# Nanobody mutations against a plant protein kinase domain

The site on this target, a protein kinase domain-containing protein from flowering plants (Mesangiospermae), poses a problem of mixed chemistry. Its helices and loops place hydrophobic side chains beside arginines and acidic residues, so a binder has to cover nonpolar surface while accommodating both kinds of charge. All structures and changes in binding described here are computed, and none is measured.

Target sequence: MHYMAPEARMAAHKLSPKCDVYSFGIVLLEMLTGRTPDNGGINSDGKGLESFVRKAFRQRRPLTEIIDPMLLQEVHAKKQVVRAFHIALNCTELDPEVRPKMRLVSDSLDRI

Starting nanobody (VHH) sequence: QVQLQESGGGLVMTGGSLRLSCAVSGRTDDIDMIAWFRQAPGKEREFVSGMNPVLGTTYSADSVKDRFTISRDKTKNTVYLQMNSLKPEDTAVYYCAARLLGYPYSIRSADQYHYWGQGTQVTVSS

Structure prediction before any mutation:
């Protein structure tokens, strides 16, 4: 359920390739943060991983507080990490029409 | 701190074209949307067109999507709005705006945008 796009959970139930993009975005956030949607995402405010990451960026929290510690040893370019989060957050946009198509996601990740 | 400077507005006849420019400067690494809004006299600002500078995706209001095109020149750090087939109802002050990363709600809502230019007047006459 935490990987499922919001519109797919609604009574109107509109499925599209953009639902898969949302799920991919959540997986990417999980990889970047080392947090699962259930364990790391549900905390004191009851919000999921996507909301947690968005809040951290809005508050301009240090990247070292949100990135998976295992990745800190392998990543030395702040711009590459920020771009990866950028792609992931765009994949999880509330409006499915704002989300990129999967081909663009793939191409953008290749060019990090 | 992001600074936005619009240019290219003016007077044009119905059916004509204009190209607006938005020069973007300052720290831009956490900007996820650059958009054009417009405000006609007595009306609220409305979304016209926007783009994600990282992914290159573009978005336009239904009323303009067949006539207006947003684009970017990365070397000049400038975003353009090409406006074709202009109509009198397109008369407005056009604003360039930028949204910070991490705001999850509508790209079409002006209150989601943190940086604004001063605006450029577009007047379309009969």
């Amino acid at each position: 359920m935490h990987y499922m796009a919001p519109e797919a959970r609604m009574a109107a139930h509109k499925l599209s390739p953009k639902c898969d993009v949302y799920s991919f975005g959540i997986v990417l956030l999980e990889m970047l943060t080392g947090r699962t949607p259930d364990n790391g995402g549900i905390n004191s405010d009851g919000k999921g991983l996507e909301s947690f990451v968005r809040k951290a960026f809005r508050q301009r929290r240090p990247l070292t507080e949100i990135i998976d510690p295992m990745l800190l040893q392998e990543v030395h370019a702040k711009k590459q990490v920020v771009r990866a989060f950028h792609i992931a957050l765009n994949c999880t946009e509330l409006d499915p029409e704002v989300r990129p198509k999967m081909r663009l996601v793939s191409d953008s990740l290749d060019r990090i | 701190q992001v600074q936005l400077q619009e240019s290219g507005g003016g007077l044009v006849m119905t059916g004509g074209s204009l190209r607006l420019s938005c020069a973007v400067s300052g720290r831009t690494d956490d900007i996820d949307m650059i958009a054009w809004f417009r405000q006609a006299p007595g009306k609220e600002r409305e979304f016209v067109s926007g783009m994600n500078p990282v992914l290159g995706t573009t978005y336009s209001a239904d009323s303009v999507k067949d006539r207006f095109t947003i684009s970017r020149d990365k070397t000049k750090n400038t975003v353009y709005l090409q406006m074709n087939s202009l109509k009198p109802e397109d008369t407005a002050v056009y604003y360039c705006a930028a949204r910070l990363l991490g705001y999850p709600y509508s790209i079409r809502s002006a209150d989601q945008y943190h940086y604004w230019g001063q605006g450029t007047q577009v007047t379309v006459s009969s």

Numbering runs sequentially along each chain and follows no antibody scheme. Each trial mutates the binder and is compared with the template, the best design so far.

## Trial 1: I31T

The complex bearing I31T is likely no different in stability from that of the template. This CDR1 position only grazes target H86, whether it holds isoleucine or threonine, so there is apparently little hydrophobic contact to lose. The mutation is not kept.

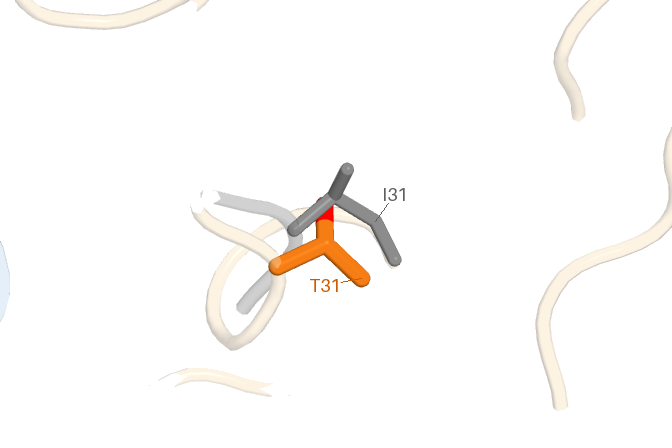
I31T, with no target residue near enough to draw; close-ups show the old side chain in gray, the new one in orange and target residues in blue. In every panel, a dashed line is a polar contact in that particular model; the text goes by what most predictions agree on, which may be fewer bonds.

## Trial 2: G102K

Following G102K, predicted binding is greatly reduced. In the template, this CDR3 glycine forms a backbone hydrogen bond to target R58, while the variant cannot be placed reliably. A long, positive side chain plausibly suits neither the space nor the nearby arginines. The template stands.

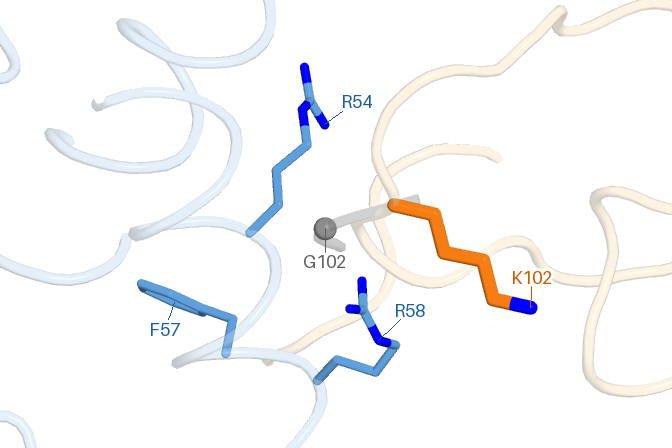
G102K with target R54, F57 and R58.

## Trial 3: Y59F and Y103A

The Y59F/Y103A variant, set against the template, is a stronger predicted binder. In CDR2, F59 gives up the tyrosine's hydrogen bond to the backbone of target V98 but still rests against that residue. In CDR3, Y103 lay against target R58, whereas A103 forms a backbone hydrogen bond to target R54.

Binder P104 now meets R58, and binder Y115 hydrogen-bonds to target R60. Removing the ring at 103 may let the loop settle closer, although neither mutation is tested alone. Both enter the template.

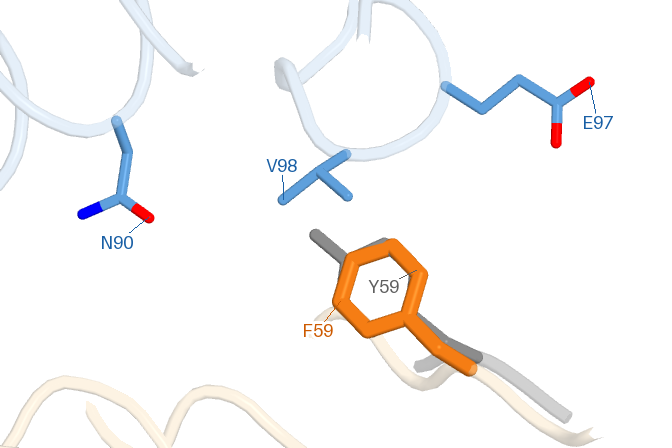
Y59F with target N90, E97 and V98.

## Trial 4: R27S and G102S

With R27S and G102S included, the binder is expected to underperform the template. In CDR1, serine removes a positive charge near target R60 and makes no lasting contact. S102 keeps the backbone bond to target R58 and touches target F57, but binder P104 loses R58. Even a small side chain at 102 may shift the loop, though R27S could contribute. Neither is kept.

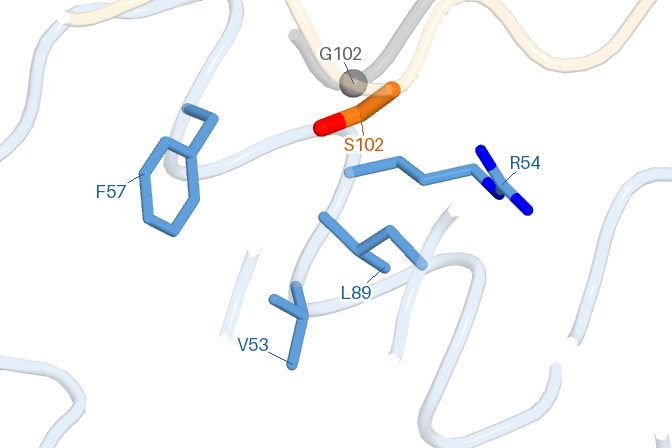
G102S with target V53, R54, F57 and L89.

## Trial 5: L55R and G102Y

The predicted affinity of the L55R/G102Y variant falls sharply. In the template, CDR2 residue L55 lies against target N90 and P100, and G102 bonds to target R58. The variant has no dependable binding geometry. Charge at a nonpolar contact or bulk at the glycine could be responsible, and both mutations are discarded.

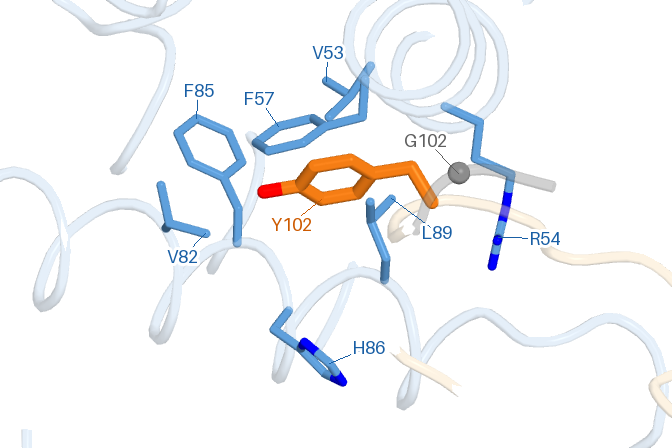
G102Y, with the variant laid onto the earlier design's pose, among target residues including R54, F57, H86 and L89.

## Trial 6: R27N and I107V

As for R27N with I107V, the binder ends up binding about as well as before in the prediction. N27 removes the like-charge pairing with target R60, and the shorter V107 in CDR3 still reaches target V98.

Elsewhere, binder T57 meets target P100 and binder R108 forms a salt bridge with target D95. However, binder R99 nears the positive target R54, and hydrogen bonds to target N90 and R60 disappear. These shifts may cancel, and the template is unchanged.

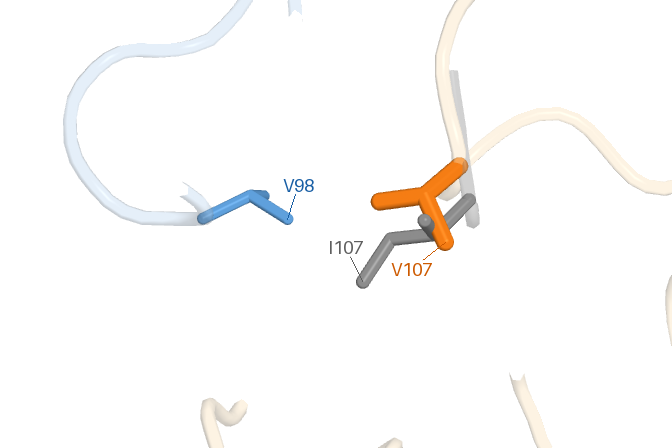
I107V with target V98.

## Trial 7: L101R

The complex bearing L101R is likely far looser than that of the template. This CDR3 leucine nestles among target F57, H86 and L89, and with arginine no credible pose emerges. Burying a charge in this largely hydrophobic patch is probably costly. Leucine stays.

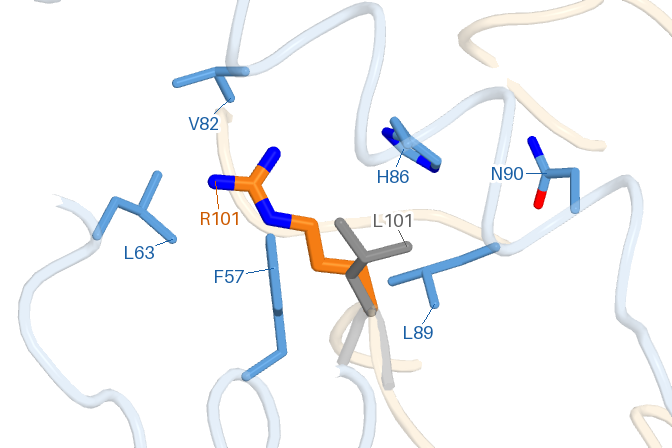
L101R with target residues including F57, H86 and L89.

## Trial 8: D32N and H114S

Following D32N and H114S, computed binding is enhanced. D32 in CDR1 placed a negative charge near target E93. Neutral N32 instead hydrogen-bonds to target E93 and N90 and lies against H86, while the backbone of binder L101 gains a bond to target R54.

CDR3 position 114 makes no stable contact before or after. Relief of repulsion at 32 is a plausible explanation, but it is not isolated. Both mutations join the template.

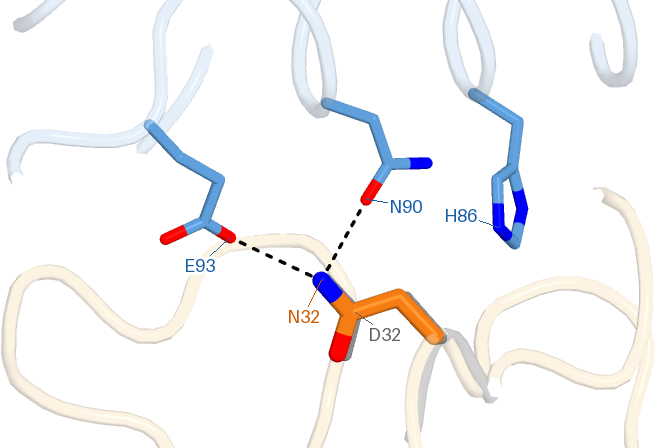
D32N with target H86, N90 and E93.

## Trial 9: G102I

The G102I variant is a much weaker predicted binder than the template. Isoleucine touches target R54, F57 and R58, but the backbone bond to R58 is gone. Binder P104 also loses R58, and binder R27 and Y115 lose contacts with target R60. The added nonpolar contact seems to come at the expense of the loop's fit, so glycine stays.

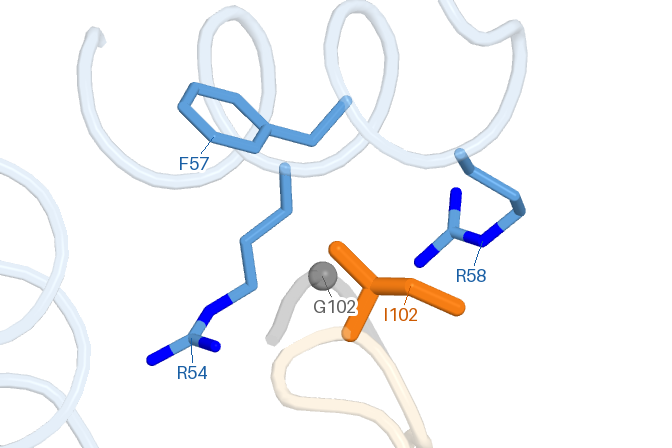
G102I with target R54, F57 and R58.

## Trial 10: D30T and Y105K

With D30T and Y105K included, the binder is expected to track the template closely. In CDR1, T30 gives up the salt bridge to target R60 and only brushes target H86. CDR3 position 105 trades a marginal contact with target L94 for one with E93.

The salt bridge may be worth little, or its loss may be offset as binder R27 also leaves the like-charged R60. Neither mutation is adopted.

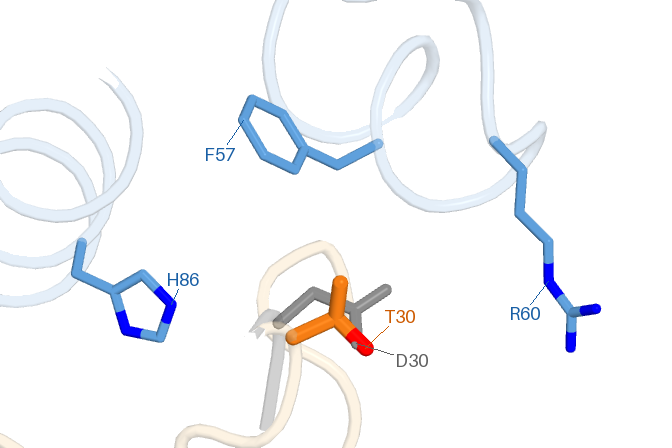
D30T with target F57, R60 and H86.

## Trial 11: G102E and Y105H

The predicted affinity of the G102E/Y105H variant drops steeply. E102 lies against target R54 and R58 and keeps the backbone bond, while H105 skims target L94 as the tyrosine did. Binder N32, P104 and Y115 lose contacts with target N90, R58 and R60, respectively.

Even a complementary charge appears not to compensate for bulk at 102, although Y105H may share the cost. The pair is dropped.

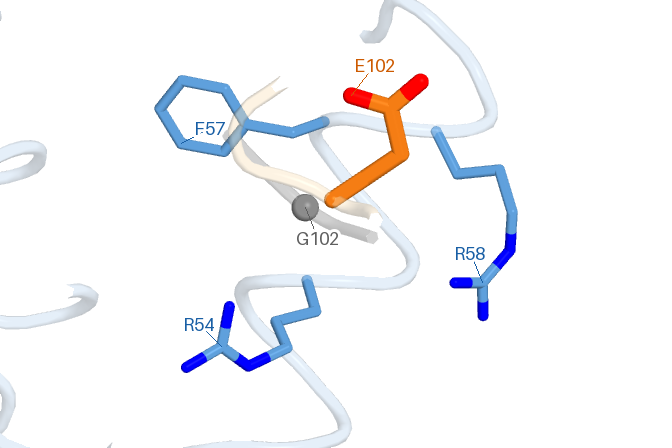
G102E with target R54, F57 and R58.

## Trial 12: V54W

As for V54W, the binder ends up with about the same modelled affinity. This CDR2 valine rests on target H86. Tryptophan keeps that contact, adds a hydrogen bond to H86 and reaches target R83. The contacts do not explain why nothing is gained, and valine is retained.

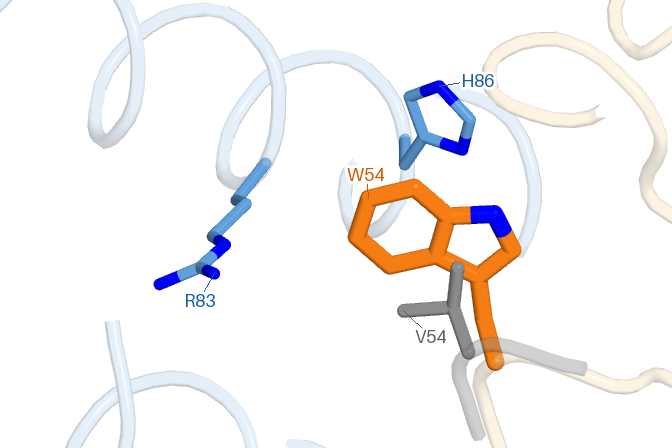
V54W with target R83 and H86.

## Trial 13: N32L

The complex bearing N32L is likely looser than that of the template. Leucine cannot make the amide's hydrogen bonds to target N90 and E93, and it only grazes these residues and H86. Binder I31 gains a backbone bond to H86, but binder L101 loses its bond to target R54. This polar spot seems to prefer a neutral, polar partner, and asparagine stays.

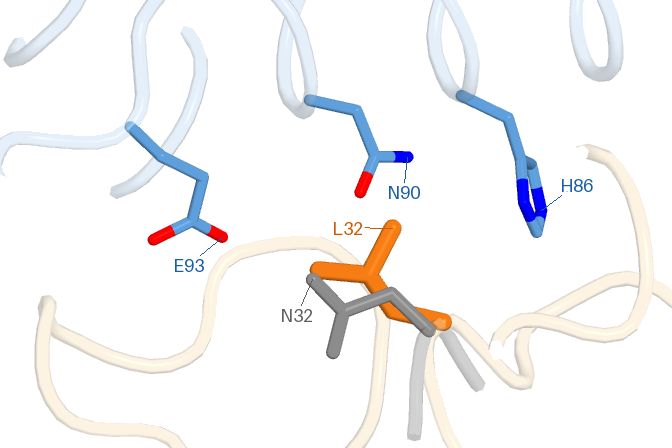
N32L with target H86, N90 and E93.

## Trial 14: V54I

Following V54I, predicted binding is essentially unaltered. Isoleucine lies against target H86 just as valine does. Together with the tryptophan result, this suggests that the position has spare room but little to gain from filling it. The template is unchanged.

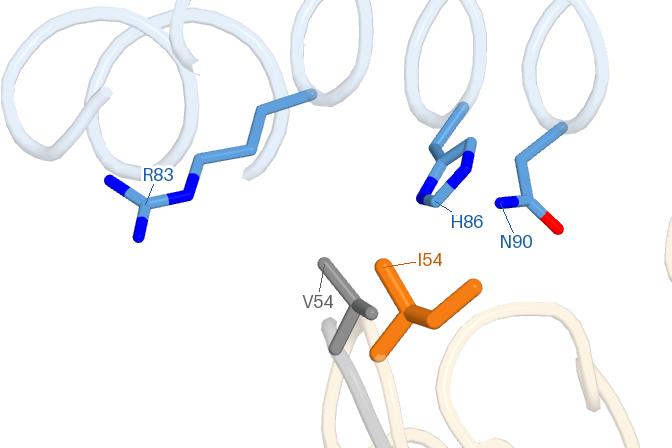
V54I with target R83, H86 and N90.

## Trial 15: D30Y

The D30Y variant is a stronger predicted binder than the template. Tyrosine exchanges the salt bridge with target R60 for contact with target F57 and V82, and the backbone bond from binder A103 to target R54 reappears.

The gain comes even though binder N32 loses its hydrogen bonds to target N90 and E93, and binder R27 loses contact with R60. The ring probably covers hydrophobic surface that aspartate and threonine cannot reach. D30Y is carried forward.

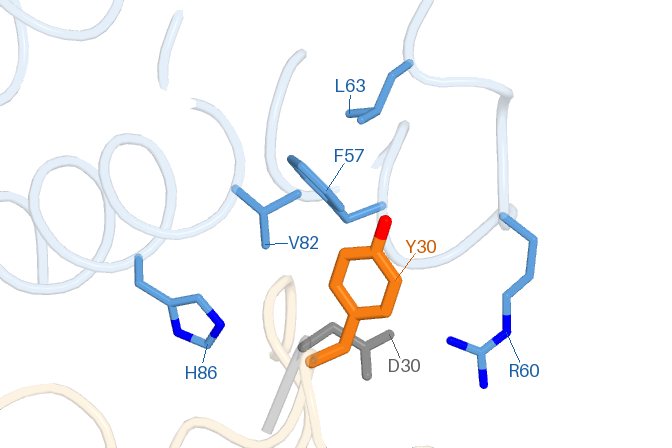
D30Y with target F57, R60, L63, V82 and H86.

## Trial 16: R99S and L101Y

With R99S and L101Y included, the binder is expected to fall far short of the template. In CDR3, S99 forfeits the salt bridge to target E93. Y101 remains among target F57, H86 and L89 and hydrogen-bonds to H86, but lacks the contact that leucine now makes with target F85.

Binder G102 and A103 lose their backbone bonds, suggesting that the loop is displaced. The cost cannot be assigned to either mutation alone, and both are discarded.

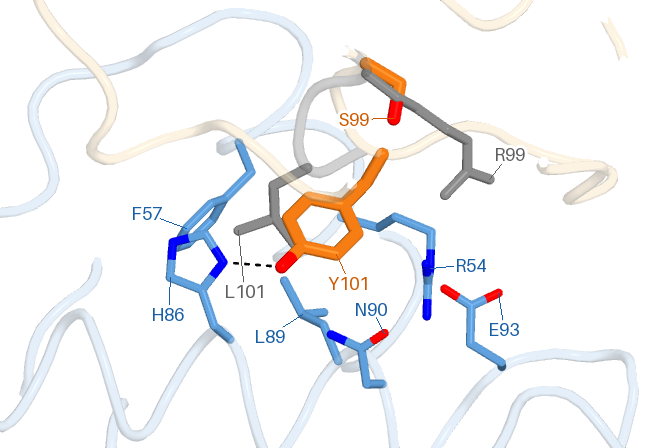
L101Y and R99S, with the old binder laid onto the new pose, beside target residues including F57, H86, L89 and E93.

## Trial 17: L100I and L101V

The predicted affinity of the L100I/L101V variant decreases. In CDR3, I100 gains a contact with target R58 that leucine lacked. V101 still touches target F57, H86 and L89 and forms a backbone bond to R54, but misses F85.

Binder N32 regains its hydrogen bonds, while binder Y30 loses target V82 and binder A103 loses its bond to R54. Valine may be too short to fill the patch, though its effect is not isolated. Both leucines stay.

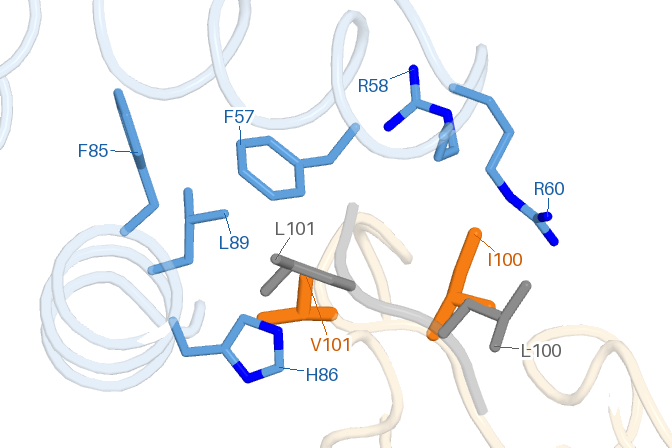
L101V and L100I with target residues including F57, R58, F85, H86 and L89.

## Trial 18: L101R

As for L101R on the current template, the binder ends up binding far worse in the prediction. Leucine's contacts with target F57, F85, H86 and L89 give way to an uncertain pose. As in trial 7, the patch appears unable to accommodate a long, charged side chain, and the mutation is rejected.

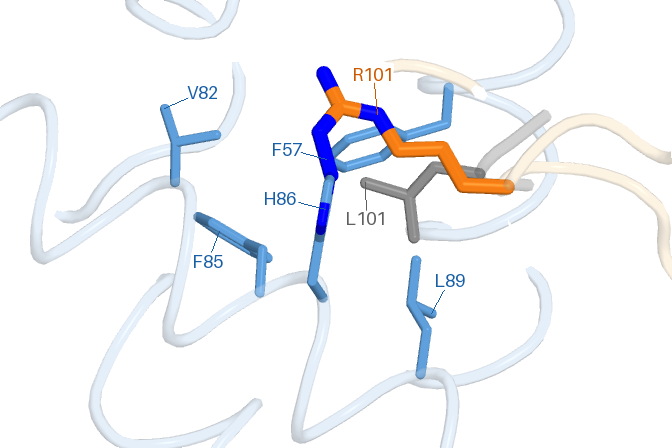
L101R with target F57, V82, F85, H86 and L89.

## Trial 19: N32P and Y115V

The complex bearing N32P and Y115V is likely much looser than that of the template. By now N32 only skims target H86 and E93, and CDR3 residue Y115 only skims target R60. Neither replacement holds a contact.

Such light contacts hardly explain so large a loss. Binder D29 also loses its backbone bond to H86, so proline may distort CDR1, though Y115V could contribute. Neither is kept.

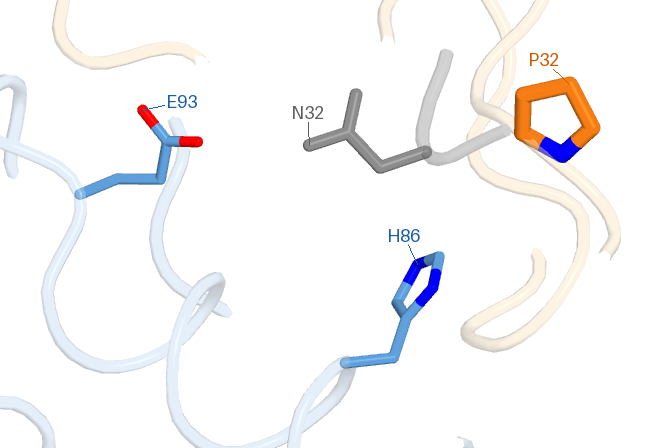
N32P with target H86 and E93.

## The final design

The best design is the template from trial 15, which carries D30Y, D32N, Y59F, Y103A and H114S. It is predicted to bind far better than the starting nanobody, with a confidently modelled interface.

Final sequence: QVQLQESGGGLVMTGGSLRLSCAVSGRTDYINMIAWFRQAPGKEREFVSGMNPVLGTTFSADSVKDRFTISRDKTKNTVYLQMNSLKPEDTAVYYCAARLLGAPYSIRSADQYSYWGQGTQVTVSS

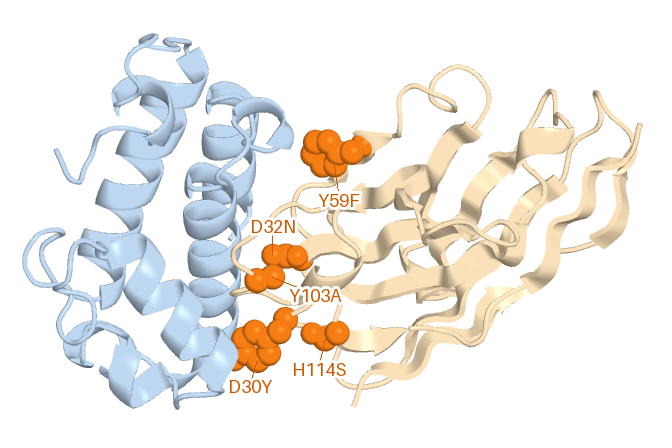
The final complex, with the target in pale blue, the binder in pale orange and side chains that differ from the start as orange spheres.

## What this target wants from a binder

The predictions favor hydrophobic cover around target F57: leucine at binder position 101, reaching target F85, H86 and L89, and tyrosine at 30, reaching target V82. They also favor a compact CDR3 tip, where G102 and A103 bond through their backbones to target R58 and R54, and P104 rests against R58.

Near target E93, the favored designs keep the salt bridge from binder R99 and a neutral, polar asparagine at 32. Binder L55 covers target P100, and binder F59 and I107 cover target V98, although these residues are not tested singly. Extra bulk at binder position 54 brings no predicted benefit.

The predictions argue against any side chain at 102, against charge or a change of size at 101, and against acidic, hydrophobic or proline residues at 32. Several of these preferences rest partly on paired mutations. Added contacts appear to help only when the surrounding loops keep their fit.